# Side-chain substitutions in a nanobody against RaiA

The starting design is a nanobody modelled against the bacterial ribosome-associated translation inhibitor RaiA.

Target sequence: MKVTLTTRHFEPTQALKERIDKKLGRLDKFGRIDHLEIILELDGRIRKAELIAKLRHEVLTAKGEDHNIYNAFLIAYRKLEHQLRNYEERITSHHK

Starting nanobody: QVQLQESGGGLVQAGGSLRLSCTVSGRTSSIKAMGWFRQAAGKGREFVAAMLGISGWPYHTDSVKGRFTISKDSAKNTMYLQMNSLKPEDTAVYYCAHGNSYSYSEFYSSVVNWGQGTQVTVSS

Structure prediction before any mutation:
Amino acid sequence: MKVTLTTRHFEPTQALKERIDKKLGRLDKFGRIDHLEIILELDGRIRKAELIAKLRHEVLTAKGEDHNIYNAFLIAYRKLEHQLRNYEERITSHHK
Amino acid sequence: QVQLQESGGGLVQAGGSLRLSCTVSGRTSSIKAMGWFRQAAGKGREFVAAMLGISGWPYHTDSVKGRFTISKDSAKNTMYLQMNSLKPEDTAVYYCAHGNSYSYSEFYSSVVNWGQGTQVTVSS
Repeated sequence: MKVTLTTRHFEPTQALKERIDKKLGRLDKFGRIDHLEIILELDGRIRKAELIAKLRHEVLTAKGEDHNIYNAFLIAYRKLEHQLRNYEERITSHHK
Repeated sequence: QVQLQESGGGLVQAGGSLRLSCTVSGRTSSIKAMGWFRQAAGKGREFVAAMLGISGWPYHTDSVKGRFTISKDSAKNTMYLQMNSLKPEDTAVYYCAHGNSYSYSEFYSSVVNWGQGTQVTVSS
């Protein structure tokens, strides 16, 4: 899995990068993501996160917002994780 | 076991460039971090640069930031340190290392294996 981090209106701390990287290990175990783009943005008092997962035949996206940037990431992460489980169930049931 | 072999050291004039290589073999799937350290004569080893985790996000110590670039070629199992604008204070033995931490601040204490080192000498 390749990972790209894009940040807008702030510089991510090393601690933030390390926390995010630890969470990516679970997505990498999924084994079907070719590229994950992580977009983090400060928009006034709101922290926004968007995850774009490019699979072989599908693109999955998830968004999260919070006053804390890592929490915004976790909200998006959980939504993406749910979508990945649903995707895996669909392709396994169809036996293509 | 993981084996590390450095190469690319040598003598260069100040302002010059070198590229160090670290070839990795063995159980590479257990590696959480890889990086470069250096040791000047009579001093301890100091952190230079690292690549952490699945993202491979690079970290460089302040004294080399903007001059040195860590990178890797996964097809060749090789990590590189591109060293530009070299200064006499960069003179040291450079070591490749791997470790069990996702934090560069803890990386030195988490090193599992060291390479044998390659000498870099920068003349004024």

Numbering is sequential along each chain and follows no antibody scheme. The nanobody sits mainly on the target helix that includes Q14 through K29. In CDR2, I54 rests on target G25 and D28, S55 on V3, W57 on L5, K17 and I20, and Y59 on Q14. The I54 backbone and S55 hydrogen-bond to target D21. In CDR3, S103 and Y104 hydrogen-bond to target E18, and Y104 also engages Q14.

All structures and binding outcomes here come from computation, not experiment. Each round modifies the best design so far, called the current lead.

## Round 1: L52V/I54L/P58W

Variant L52V/I54L/P58W gives a predicted affinity gain and becomes the current lead. V52 only grazes target D21, much as leucine did. L54 keeps the backbone hydrogen bond to D21 and trades G25 for the more hydrophobic L24. W58 hydrogen-bonds through its backbone to target K17, a contact proline lacked. Nearby, binder W57 reaches P12 and Y59 bonds to the K17 and E18 backbone, although Y104 stops packing against Q14. No single substitution can be credited.

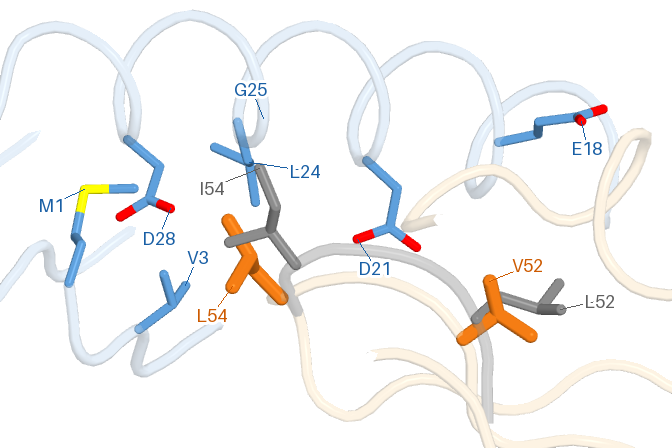
I54L and L52V near target D21, L24 and D28, with old side chains gray, new ones orange and target residues blue. Throughout, dashed lines are the polar contacts of just the one model drawn; the description keeps to bonds found in a majority of the models.

## Round 2: S109D

Should S109D be made, predicted recognition of the target continues essentially unaltered. Neither serine nor aspartate at this CDR3 position makes a stable contact, so the added charge probably has no partner. The substitution is not kept.

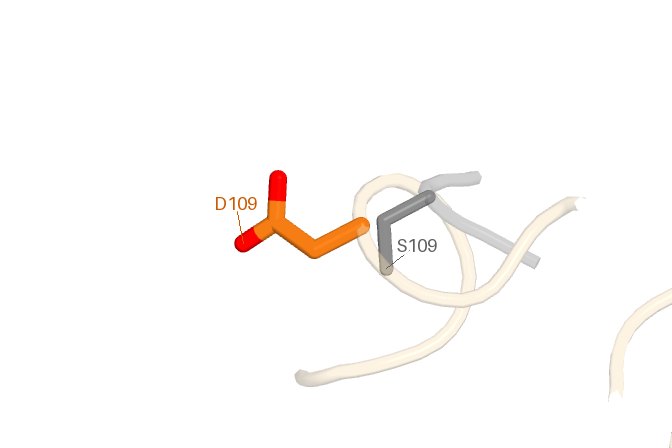
S109D, with no target residue close enough to draw.

## Round 3: W57M/Y59S

Due to W57M/Y59S, the modelled interaction is undermined, and the pair is dropped. W57 covers target L5, P12, K17 and I20, whereas methionine only brushes D21. Serine retains none of the packing or hydrogen bonds that Y59 makes along the helix. The nanobody shifts, and its H60, Y104 and S105 lose contacts with Q14 or E18. Smaller side chains probably cannot fill the space of the aromatic rings, though their separate effects are unresolved.

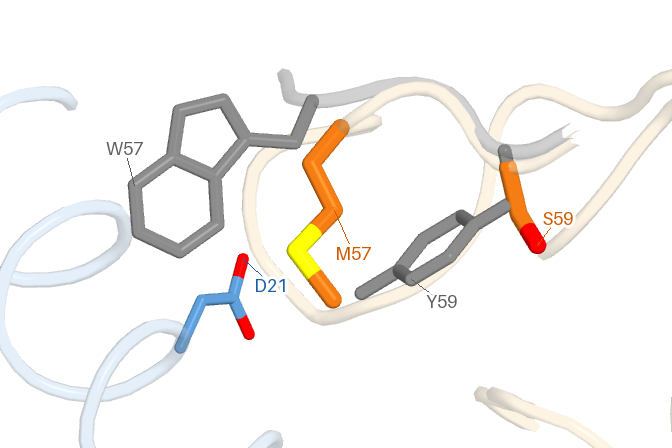
W57M/Y59S near target D21, with the old binder laid onto the new pose.

## Round 4: V52L/L54I/N100D

With V52L/L54I/N100D, the nanobody is predicted to grip the target worse, so the current lead stands. Positions 52 and 54 revert to their starting residues, and CDR3 position 100 has no lasting contact in either form. I54 regains target G25 but lacks the backbone bond to D21. Binder S55 and W57 gain packing on V3 and D21 respectively, while W57 leaves P12 and Y59 loses hydrogen bonds to K17 and D21. The disturbance around Y59 may explain the loss.

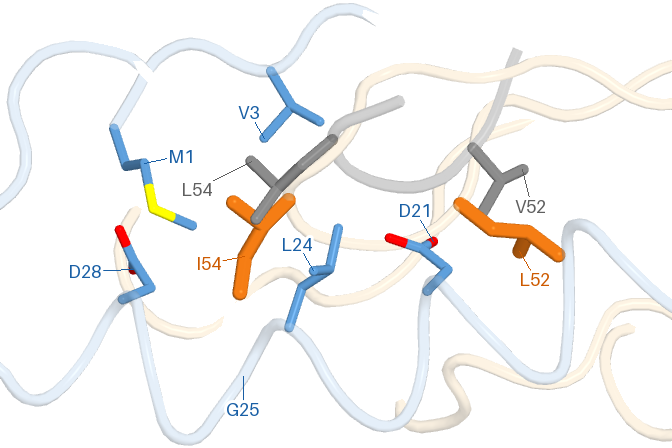
L54I and V52L near target V3, D21, L24, G25 and D28.

## Round 5: Y59W

The predicted affinity conferred by Y59W trails that of the current lead by a wide margin, and no reliable binding position emerges. Y59 lies against target Q14, K17 and E18 and hydrogen-bonds to D21 and the helix backbone. Tryptophan is bulkier and lacks the hydroxyl, so it probably cannot reproduce this fit. Tyrosine stays.

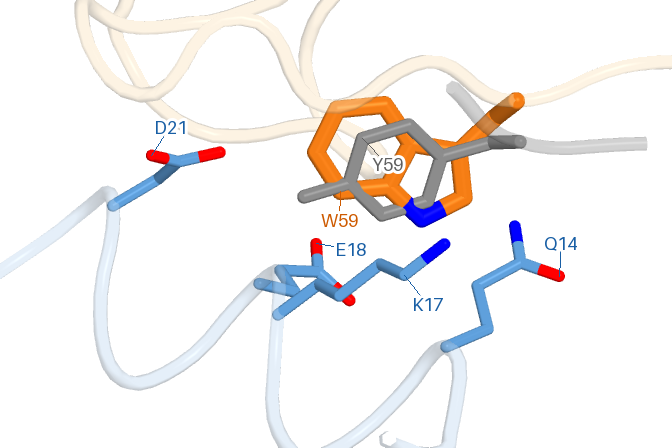
Y59W with target Q14, K17, E18 and D21.

## Round 6: A33L

Variant A33L yields a large predicted affinity gain and becomes the current lead. Neither residue at this CDR1 position holds a contact with the target. Elsewhere, binder V52 settles against D21, S103 packs against E18 and Y104 hydrogen-bonds to Q14, while L54 and S55 lose their backbone bonds to D21. Leucine may support the binding loops from within the nanobody, but the contacts alone do not explain so large a gain.

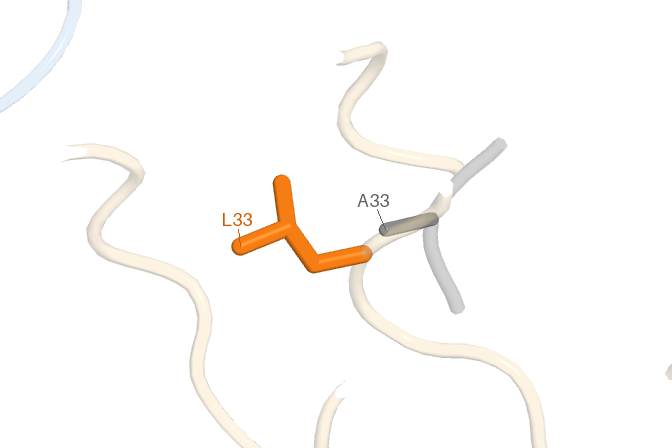
A33L, with no target residue within drawing range.

## Round 7: S105A

Should S105A be made, recognition is expected to deteriorate sharply, and the variant is discarded. S105 in CDR3 hydrogen-bonds to target E18 through both backbone and side chain. Alanine removes only the hydroxyl, yet the complex can no longer be modelled with confidence. This suggests that the hydroxyl's bond to the glutamate helps anchor CDR3.

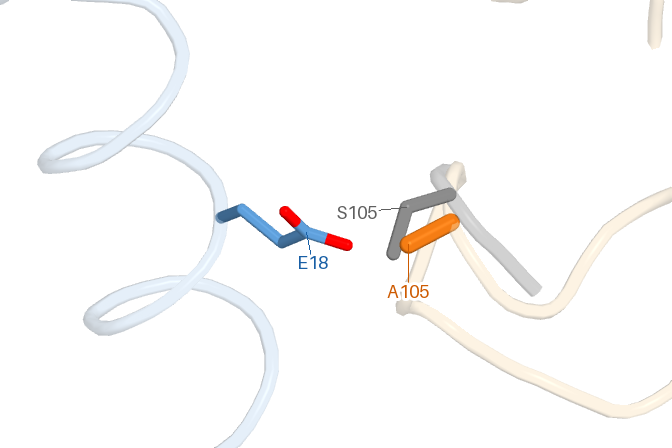
S105A beside target E18, with the variant laid onto the earlier design's pose.

## Round 8: G53A/S109D

Due to G53A/S109D, the predicted interaction is reinforced, and both substitutions enter the current lead. Neither position contacts the target steadily, before or after. Binder W58 recovers its backbone bond to K17, which the preceding lead no longer held. Alanine may steady CDR2 by restricting a flexible glycine site. The neutral result for S109D on an earlier lead points toward G53A, although G53A is not tested alone.

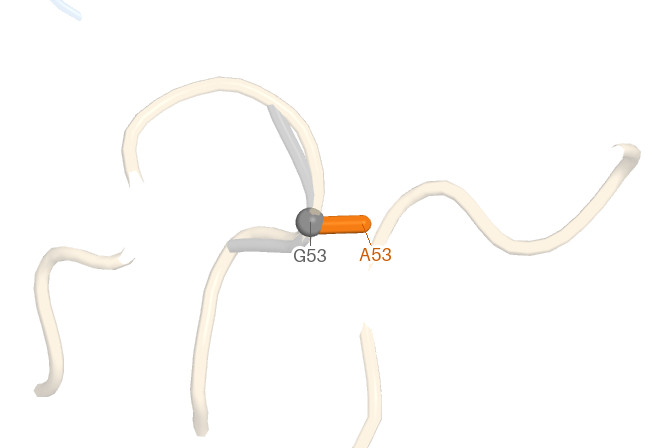
G53A, with no target residue near enough to show.

## Round 9: L54F/Y59F

With L54F/Y59F, the nanobody is predicted to grip far worse and has no dependable placement, so neither change is kept. L54 in the current lead packs against target M1, V3, L24 and D28, where a rigid ring may fit poorly. F59 keeps an aromatic ring but lacks the hydroxyl that tyrosine offers for hydrogen bonding. Either change could contribute.

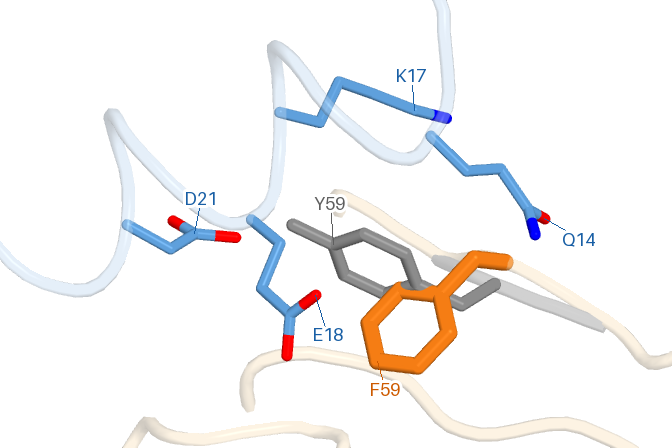
Y59F near target Q14, K17, E18 and D21, with the variant laid onto the earlier design's pose.

## Round 10: S55G/Y59F/S103W

The computed affinity of S55G/Y59F/S103W falls far below that of the current lead, and the variant is set aside without a credible docked structure. Each substitution removes a hydroxyl from a residue that bonds to a target acid: S55 and Y59 to D21, and S103 to E18. Tryptophan also adds bulk where S103 fits against E18 and K22. These effects cannot be separated.

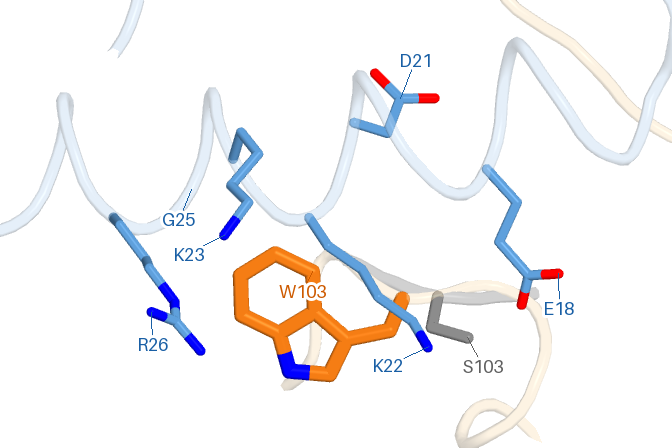
S103W near target E18, D21 and K22, with the variant laid onto the earlier design's pose.

## Round 11: V52L

Variant V52L shows a large predicted affinity loss, and valine is retained. Valine rests on target D21, while the longer leucine also reaches K17. Binder L54 and S55 regain backbone bonds to D21, and Y102 packs against it. However, L54 leaves M1, and W58 and Y59 lose their bonds to K17. Leucine probably crowds this spot and displaces its neighbours, outweighing the new contacts.

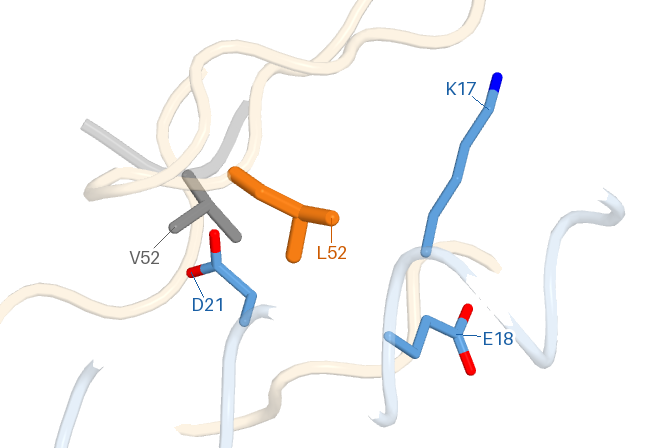
V52L with target K17, E18 and D21.

## Round 12: L54Q/Y59F/Y104T

Should L54Q/Y59F/Y104T be made, predicted recognition deteriorates severely, leaving the binding position uncertain and the current lead unchanged. Glutamine brings a polar amide to the largely hydrophobic site of L54, F59 lacks the hydroxyl, and threonine removes the Y104 ring that lies against target E18. Any of these could be responsible.

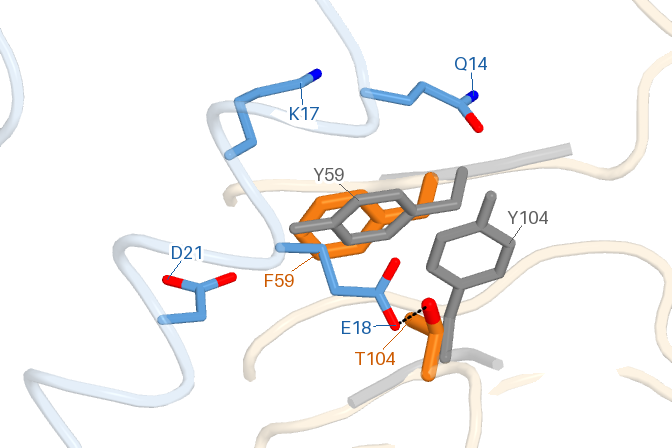
Y59F and Y104T with target Q14, K17, E18 and D21.

## Round 13: L54N

Due to L54N, the modelled interaction is heavily undermined, and leucine stays. Asparagine only skims target M1, V3, L24 and D28, which leucine packs against, along with G25. Binder W58 loses its bond to K17. New W57 packing on D21 and a salt bridge from binder E106 to target K22 do not compensate. The site appears to need nonpolar bulk.

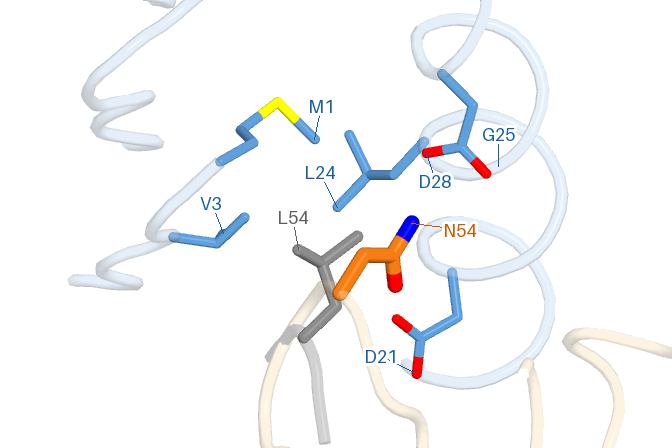
L54N with target M1, V3, L24 and D28.

## Round 14: L54F

With L54F alone, the predicted grip is far worse, and the variant is dropped. Phenylalanine keeps target M1 and adds G25, but gives up V3, L24 and D28. The nanobody moves, breaking bonds from its W58 to K17, Y59 to E18 and Y102 to D28. Shape therefore seems to matter here as well as hydrophobicity. L54F could by itself account for the loss in round 9.

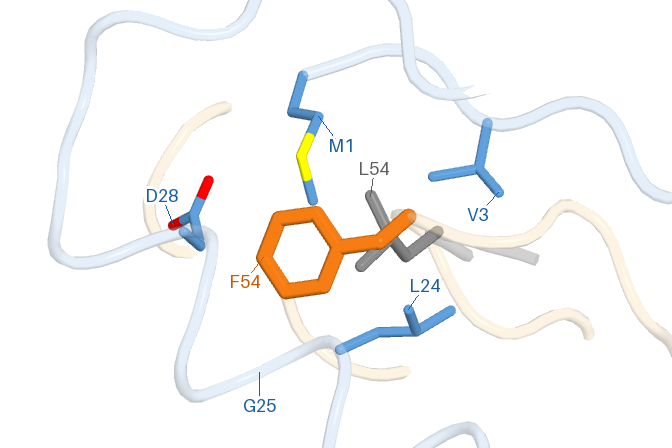
L54F with target M1, V3, L24, G25 and D28.

## Round 15: Y104H/E106R

The affinity predicted for Y104H/E106R lags far behind that of the current lead, so the pair is not adopted. Histidine still lies against target E18. E106 is marginally in touch with target K22, whereas arginine makes no persistent contact. Binder S103 stops packing against E18 and K22, and W58 loses its bond to K17. A positive charge near the lysine may push CDR3 away, although the smaller ring could also matter.

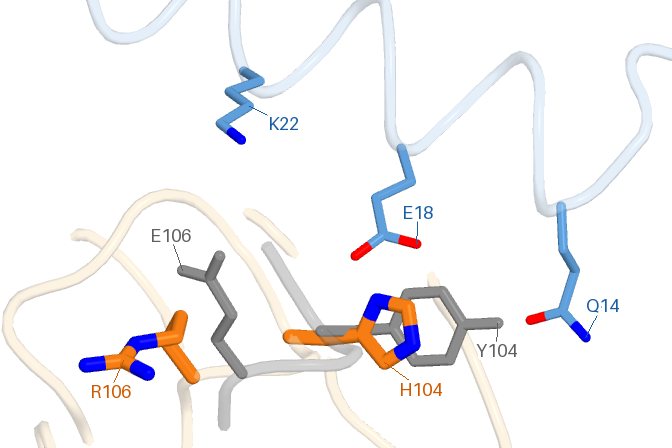
Y104H/E106R with target Q14, E18 and K22.

## Round 16: V52P/Y102K

Variant V52P/Y102K brings a large predicted affinity loss, has no trustworthy bound arrangement and is not kept. Proline replaces the valine against target D21 and may distort CDR2. Y102 in CDR3 covers target G25 and hydrogen-bonds to D28. Lysine could in principle pair with that aspartate, but it offers no flat ring to lie over the glycine. Neither substitution is isolated.

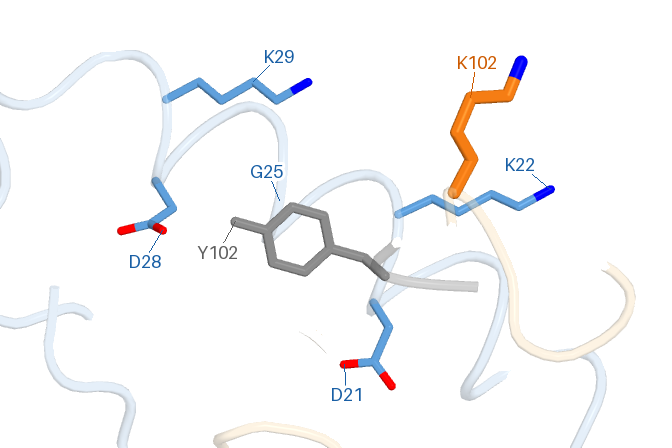
Y102K near target G25, D28 and K29, with the variant laid onto the earlier design's pose.

## Final design and target preferences

The best design is the round 8 lead, which carries A33L/L52V/G53A/I54L/P58W/S109D. Its interface is modelled with confidence, and its predicted binding is far better than that of the starting design.

Final nanobody: QVQLQESGGGLVQAGGSLRLSCTVSGRTSSIKLMGWFRQAAGKGREFVAAMVALSGWWYHTDSVKGRFTISKDSAKNTMYLQMNSLKPEDTAVYYCAHGNSYSYSEFYDSVVNWGQGTQVTVSS

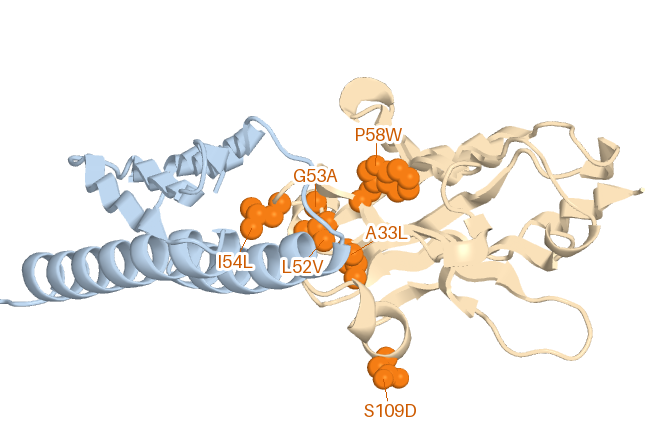
The final complex, with the target pale blue, the binder pale orange and side chains that differ from the start as orange spheres.

The predictions favor nonpolar side chains of the right shape along the target's helix and neighbouring strand. Binder position 54 suits leucine against M1, V3, L24 and D28, and position 52 suits a compact valine against D21. W57 covers L5, K17 and I20, although it is only tested alongside another change.

They also favor hydroxyl groups facing the helix's acidic residues. The clearest cases are binder Y59, which spans Q14 to D21, and S105 at E18. Binder S55 at D21, S103 at E18 and Y102 at D28 follow the same pattern but are not tested singly. Y104 packing on E18, and bonds from W58 to K17 and framework H60 to Q14, complete the interface. Away from direct contact, leucine at binder position 33 is strongly favored, and alanine at 53 probably helps.

On this computed evidence, the substitutions to avoid are leucine at 52, asparagine or phenylalanine at 54, tryptophan at 59 and alanine at 105. Every variant that replaces Y59 fares worse, as do the combinations that put a positive charge at 102 or 106.